Side-chain replacements in a minibinder against a bacterial PD(D/E)XK endonuclease domain-containing protein

Target sequence: MPHALEIKYGLTAQELLDAIDRRFRLKVALEGAVAEVQFERKLRIASREGWLTNYESHDVDGMHDFTVVTISGVTIRVEVKTIRNGAKPQVELQKTRAAKGDPSSRYYERDHFDVVAVCVGRFTGDWSQFRYVLVRELPSHRSHPNKLQVMNPIPEGEDTQPRWFSRFQDLIDAFTA

Starting binder sequence: PPKTPEELAAMAADQREYDRLSREIQRKADAYRARQAALGPAADPGESRRQMDDILDLLAESLDVNEEMERRRQ

Predicted complex (target, then binder):
């Protein structure tokens, strides 16, 4: 009989223990760590299915979460996020902490990573569900053109501006097009 | 507006309980990993399941405390 948290987050007990480990090492919120474990599961499947040559998980403060190498040799840097609570799904794109004396250091540089992978489970109830967007299509911060806009709504569907994908493979195809 | 001394005490109590649960979760997770490493295939699956469930029960409690802490900040 699976534990209630296994049912809630759609992860095995071992995967939840992995999320706990990430939480303490990276000082991320638990649900952020759950999202990272869920996404890594997708990467393992994609690698087994021949979409990826390799991937690497990063656990260094200030680094993006995953580096993915496609079968064609293209490198993609992925940041994993969850949605915030609210009536409509939105992702908050900023770091947990600012550098001392520089509030804008909390904003992400546009060239820090290539893709945002957003777990939408808090909204849908299914923590294996993700939406994906290319960073190059995201708007810049109003006051800092080399930084990303912080609050980004996640529209329904895939015929959107910016384009949001439900399948990582479709995002890979768009990135390499 | 400024928090009353009573509100500050309640917030401190919640933080202490969250920290206590976090330490206990870490202790049990470390013990579980050490046990699994020491026993390998000899680890009894039923006992392994019970230990994981115990950790997950504490995690669920930790999530409840965190929700209360966030409510108090509003």
């Amino acid at each position: 009989m699976p534990h209630a948290l296994e049912i809630k987050y759609g992860l095995t007990a071992q995967e939840l223990l992995d999320a706990i480990d990430r939480r303490f090492r990276l000082k991320v919120a638990l649900e952020g760590a759950v999202a990272e474990v869920q996404f890594e599961r997708k990467l393992r499947i994609a690698s087994r299915e021949g979409w990826l040559t390799n991937y690497e998980s990063h656990d260094v403060d200030g680094m993006h979460d995953f580096t993915v190498v496609t079968i064609s040799g293209v490198t993609i840097r992925v940041e994993v996020k969850t949605i915030r609570n609210g009536a409509k799904p939105q992702v908050e794109l900023q770091k947990t902490r600012a550098a001392k004396g520089d509030p804008s250091s909390r904003y992400y540089e546009r060239d820090h990573f290539d893709v945002v992978a957003v777990c939408v489970g808090r909204f849908t109830g299914d923590w294996s569900q993700f939406r994906y967007v290319l960073v190059r299509e995201l708007p810049s911060h109003r006051s800092h053109p080399n930084k990303l806009q912080v609050m980004n709504p996640i529209p329904e569907g895939e015929d959107t501006q910016p384009r949001w994908f439900s399948r990582f493979q479709d995002l890979i195809d768009a990135f390499t097009a | 507006p400024p928090k009353t001394p009573e509100e500050l005490a309640a917030m401190a109590a919640d933080q202490r309980e969250y920290d206590r649960l976090s330490r206990e979760i870490q202790r049990k997770a470390d013990a579980y990993r050490a046990r699994q490493a020491a026993l390998g295939p000899a680890a009894d699956p039923g006992e392994s399941r019970r230990q994981m469930d115990d950790i997950l029960d504490l995690l669920a409690e930790s999530l409840d405390v965190n929700e209360e802490m966030e409510r108090r900040r509003q």

All structures and binding outcomes described here were computed rather than measured.

The first step was R33->F, and its predicted effect on target engagement was an improvement over the starting design. R33, on the binder's first helix, had only grazed target D21, whereas the phenylalanine packed against both L17 and D21 of the target. Binder L56 also gained contact with target L17, while binder D53 lost its packing against target H3. The ring plausibly helped by covering an exposed leucine better than a flexible, charged arginine could. This variant became the reference, the design on which subsequent replacements were made and against which they were judged.

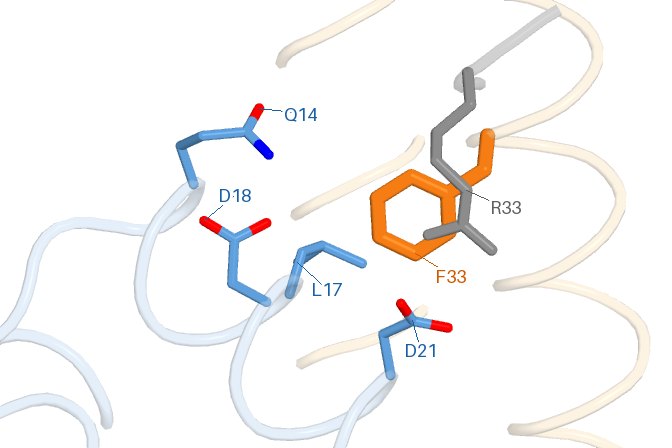
R33->F near target Q14, L17, D18 and D21, with the old side chain in gray, the new one in orange and target residues in blue. These views use one predicted model apiece and draw its polar contacts as dashes; the description keeps to bonds found in a majority of the models.

In the E70->L variant, the binder's predicted hold on the target was far weaker. E70, on the second helix, had made only marginal contact with target N85, yet with leucine there the binder could not be placed reliably. So light a contact did not explain so large a loss. The reference kept its glutamate.

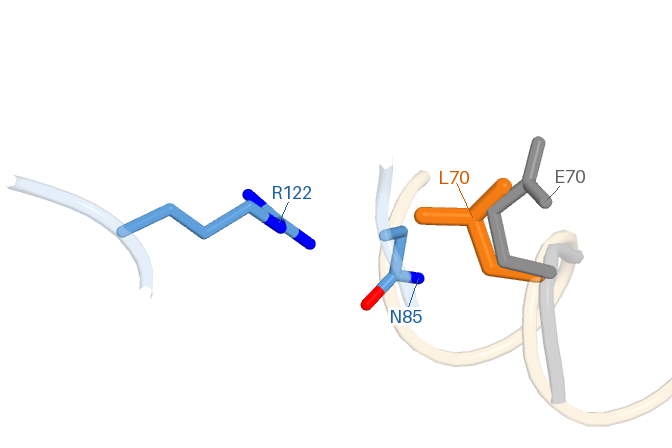
E70->L overlaid on the reference pose, near target N85 and R122.

For the I25->F variant, modelled binding deteriorated sharply. I25, on the first helix, had packed against target F24, and the variant gave no dependable binding arrangement. Aromatic rings often pair well, but they need room and a suitable angle, which this site may not have offered. I25 stayed.

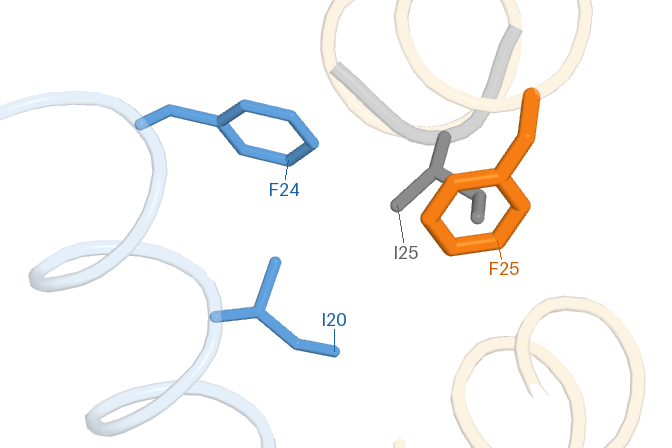
I25->F overlaid on the reference pose, near target I20 and F24.

With L63->Y on the binder, predicted binding was far down on the reference. The leucine, on the second helix, had rested against target L5, Y9 and L30, and with tyrosine the position of the binder became uncertain. A longer, rigid side chain ending in a hydroxyl was perhaps hard to accommodate in this largely nonpolar patch. The replacement was dropped.

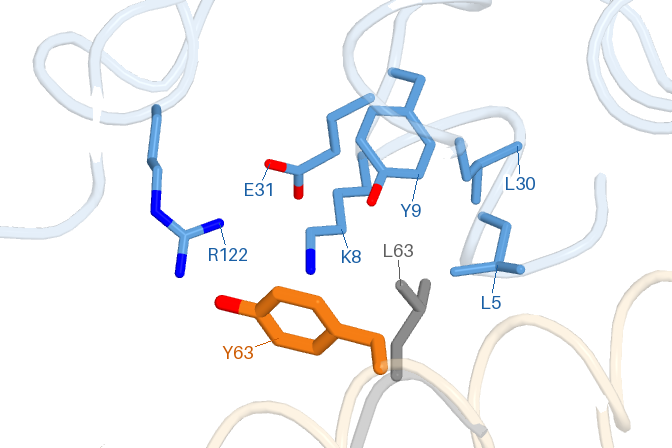
L63->Y overlaid on the reference pose, near target L5, K8, Y9, L30, E31 and R122.

The computed effect of M52->I was reduced engagement. Isoleucine on the second helix still packed against target A13 and L17, as methionine had, but contacts disappeared nearby. Binder Y32 lost a hydrogen bond to target Q14, binder F33 lost its packing on target D21, and binder L56 no longer packed on target A13. Isoleucine branches close to the backbone and is less adaptable than methionine, so it may have disturbed how its neighbors sat while keeping its own partners. M52 was retained.

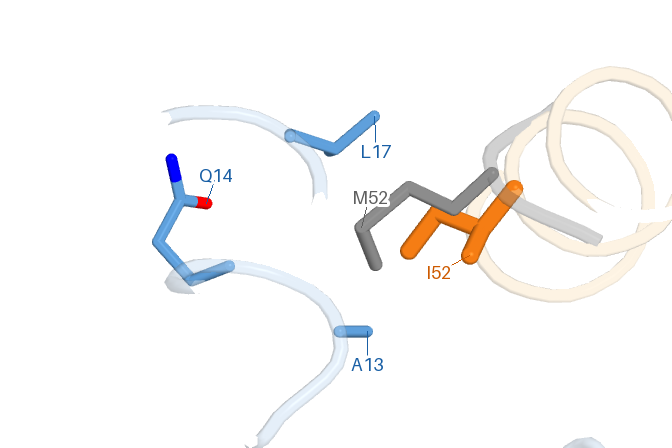
M52->I near target A13, Q14 and L17.

In the A29->Q + L56->F + D57->E variant, the predicted hold was much weaker. Binder A29 had lain just within reach of target I20, binder L56 had packed among target H3, A13, L16 and L17, and binder D57 had formed a hydrogen bond to target H3. No convincing complex emerged for the variant. Every replacement enlarged a side chain, which made crowding a reasonable guess, but none could be blamed individually. All were discarded.

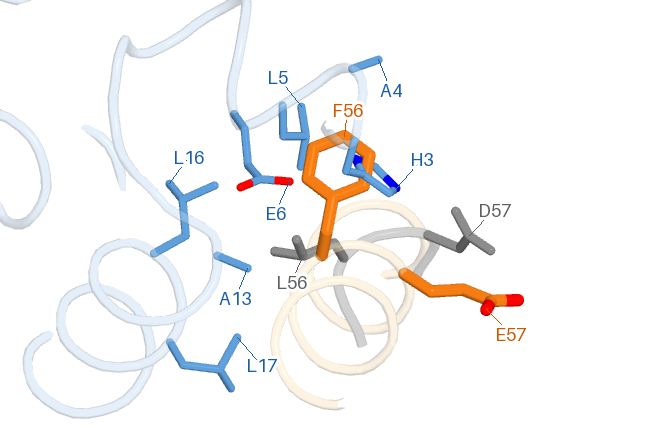
L56->F + D57->E overlaid on the reference pose, near target H3, A4, L5, E6, A13, L16 and L17.

For L56->P, binding was predicted to deteriorate greatly. The leucine had occupied the middle of the second helix's binding face, against target H3, A13, L16 and L17, and the proline variant had no well-defined placement. Proline lacks leucine's reach and cannot donate the backbone hydrogen bond that a helix needs, so both packing and helix shape may have suffered. The reference was unchanged.

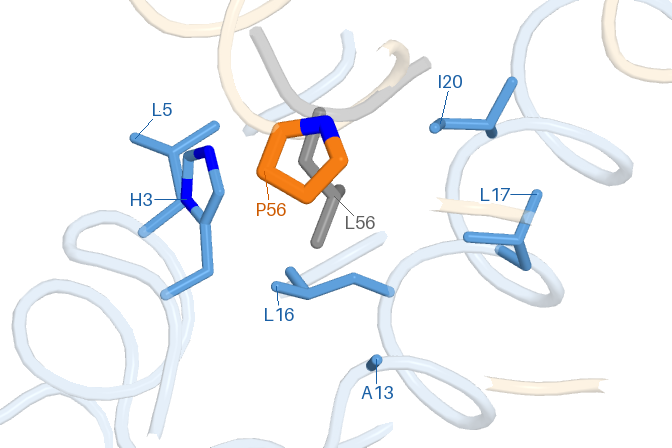
L56->P overlaid on the reference pose, near target H3, L5, A13, L16, L17 and I20.

With S22->Q + L59->V + L63->I, computed binding went up. On the first helix, S22 had only brushed target R23 and F24, whereas the longer glutamine formed a hydrogen bond to that arginine. On the second helix, V59 kept the old leucine's packing on target L5 and I20 but lost target L30, and I63 packed on target Y9 while giving up close contact with target L5 and L30. Binder D57 also gained a backbone hydrogen bond with target H3. The new polar contacts, or a closer seating of the helix, might have outweighed the lost packing, although the contributions could not be separated. All three replacements entered the reference.

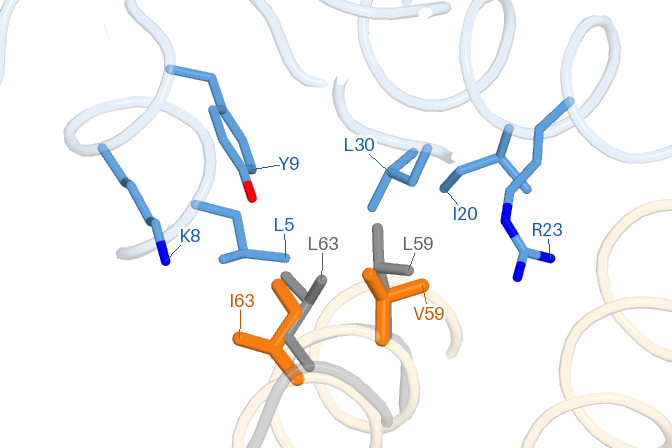
L59->V + L63->I near target L5, K8, Y9, I20, R23 and L30.

The modelled effect of I55->L was a large reduction in engagement. I55, on the second helix, had packed against target L17, and with leucine no trustworthy arrangement was found. These side chains have the same size and differ in where they branch, so the result suggested that shape mattered here as well as hydrophobicity. I55 was kept.

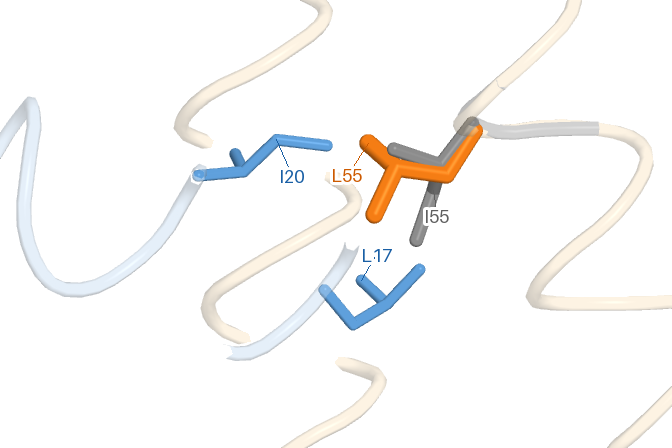
I55->L overlaid on the reference pose, near target L17 and I20.

In the N66->E variant, the hold on the target was predicted to be stronger. Neither residue made lasting contact with the target from this position on the second helix, and the backbone hydrogen bond between binder D57 and target H3 was lost. The contacts therefore did not explain the gain, though glutamate generally suits a helix better than asparagine does. This variant became the reference.

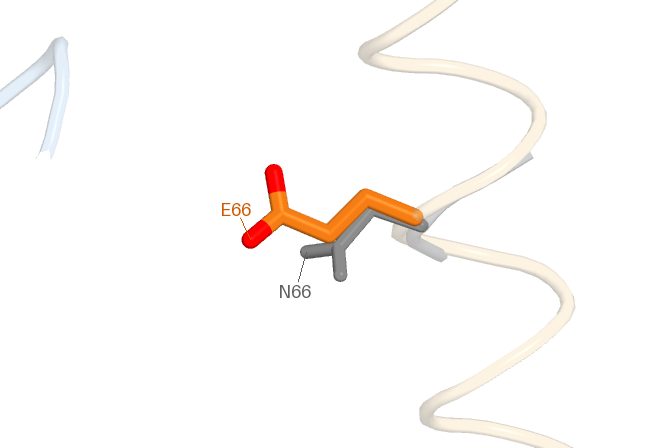
N66->E, with no target residue close enough to be drawn.

For F33->M + V59->T + I63->V, predicted binding fell steeply. Binder F33 had covered target L17 and D21, binder V59 had packed on target L5 and I20, and binder I63 by now only skimmed target L5, K8, Y9 and L30. The variant could not be positioned with confidence. Removing a ring, putting a hydroxyl against nonpolar residues and shortening a side chain could each have contributed. None was carried forward.

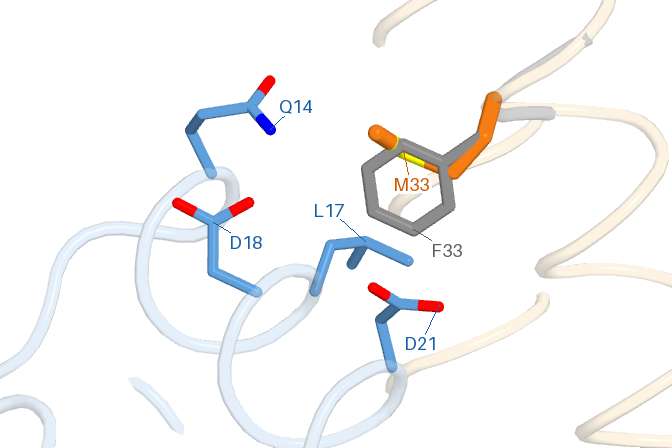
F33->M overlaid on the reference pose, near target Q14, L17, D18 and D21.

With L56->N on the binder, modelled binding was far below that of the reference. The leucine had packed against target H3, L5, A13, L16 and L17. The binder now adopted a different pose, in which the asparagine touched target Q149 and M151 and formed a hydrogen bond to the latter's backbone. A polar amide was presumably a poor match for the original hydrophobic patch. Together with the proline result, this argued for leucine, which stayed.

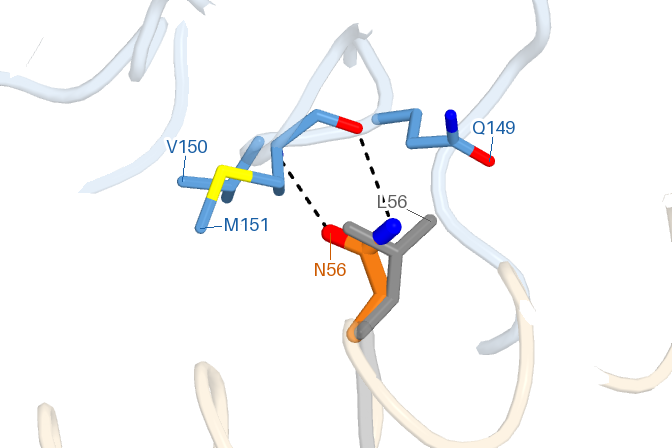
L56->N near target Q149, V150 and M151, with the reference binder overlaid on the variant's pose.

The predicted effect of F33->W was greatly reduced engagement. Phenylalanine had lain against target L17 and D21, but tryptophan left the binder without a reliable placement. Since phenylalanine had improved on arginine, the site seemed to welcome a compact ring, and the larger indole may not have fitted. F33 remained.

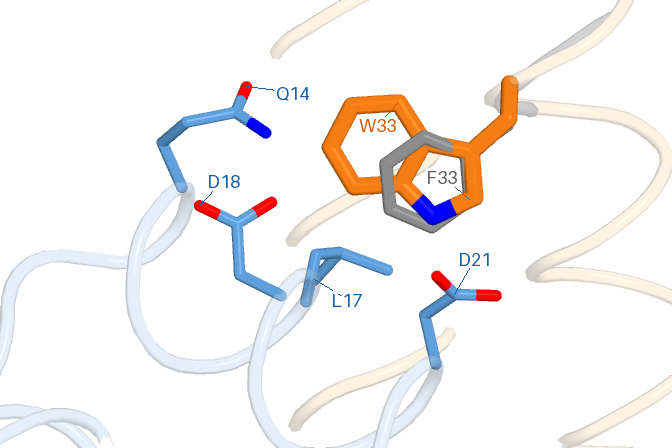
F33->W overlaid on the reference pose, near target Q14, L17, D18 and D21.

In the I25->L + Y32->F + V59->W variant, the computed hold was far weaker. The pose shifted, with binder W59 reaching target L16, L30 and V34 in addition to the valine's partners, L5 and I20. Meanwhile binder L25 lost the packing on target F24 and only grazed target I20. Binder F32 still packed on target L17 but, lacking tyrosine's hydroxyl, made no hydrogen bond to target Q14. The tryptophan may have displaced the binder, though its effect was not isolated. Broader contact at one position had not made a better interface, and the set was rejected.

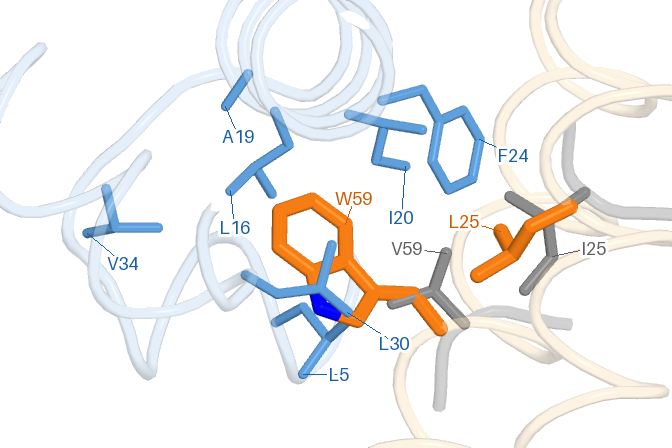
V59->W + I25->L near target L5, L16, A19, I20, F24, L30 and V34.

For R49->A, binding was predicted to deteriorate severely. R49, on the second helix, had formed a salt bridge with target E6, and the alanine variant gave no credible complex. Binder D53 also lay near that glutamate, so the arginine may have both anchored the helix and offset repulsion between the acids. It was retained.

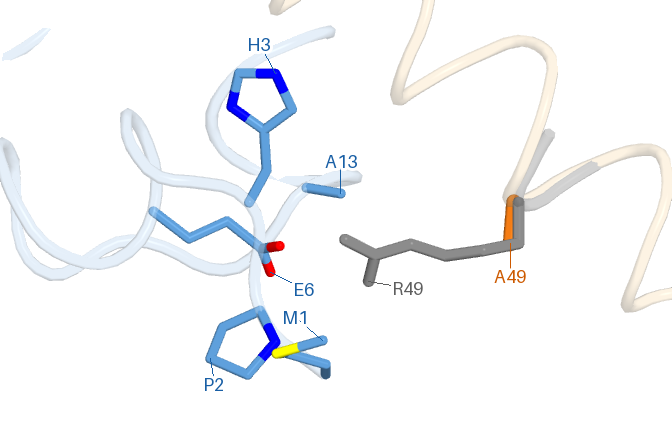
R49->A overlaid on the reference pose, near target M1, P2, H3, E6 and A13.

With A60->L on the binder, predicted binding dropped a long way. The alanine's methyl group had packed against target L5, and with leucine the binder's placement was unresolved. The second helix probably passed too close to the target here to admit a larger side chain. A60 stayed.

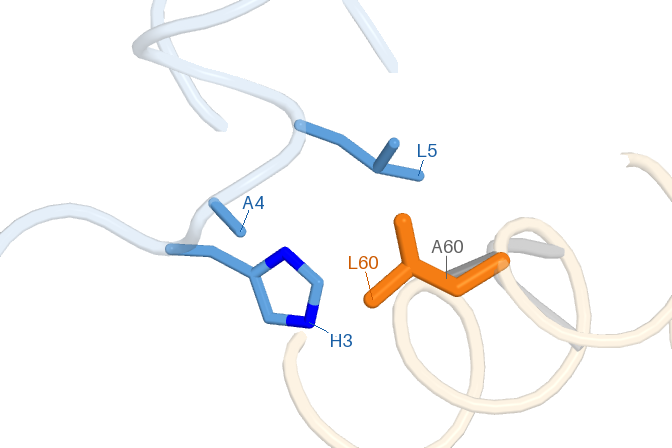
A60->L overlaid on the reference pose, near target H3, A4 and L5.

The best design overall carried S22->Q + R33->F + L59->V + L63->I + N66->E. It was predicted to bind far better than the starting design, with a confidently modelled interface.

Final binder sequence: PPKTPEELAAMAADQREYDRLQREIQRKADAYFARQAALGPAADPGESRRQMDDILDLVAESIDVEEEMERRRQ

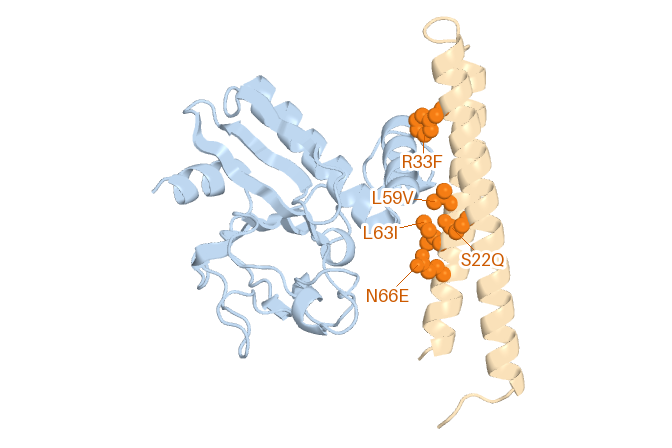
The whole final complex, with the target in pale blue, the binder in pale orange and the side chains that differ from the start as orange spheres.

Taken together, the predictions favored closely fitted nonpolar side chains over the target's helical patch of L5, A13, L16, L17, I20 and F24. On the binder, that meant leucine at central position 56, methionine at 52, isoleucine at 25 and 55, phenylalanine at 33 and a small alanine at 60. Valine at 59 and isoleucine at 63 were supported only jointly with glutamine at 22. Around this core, the favored design paired binder R49 with target E6, and formed hydrogen bonds from binder Q22, Y32 and D57 to target R23, Q14 and H3, respectively. Glutamates at binder positions 66 and 70 were also preferred, for reasons the contacts left unclear.

The predictions argued against larger side chains at binder positions 25, 60 and 63, tryptophan at 33, proline or asparagine at 56, and removal of the arginine at 49. Even seemingly conservative exchanges at 52 and 55 were disfavored, suggesting that this target rewarded the exact shape of a hydrophobic side chain more than its bulk.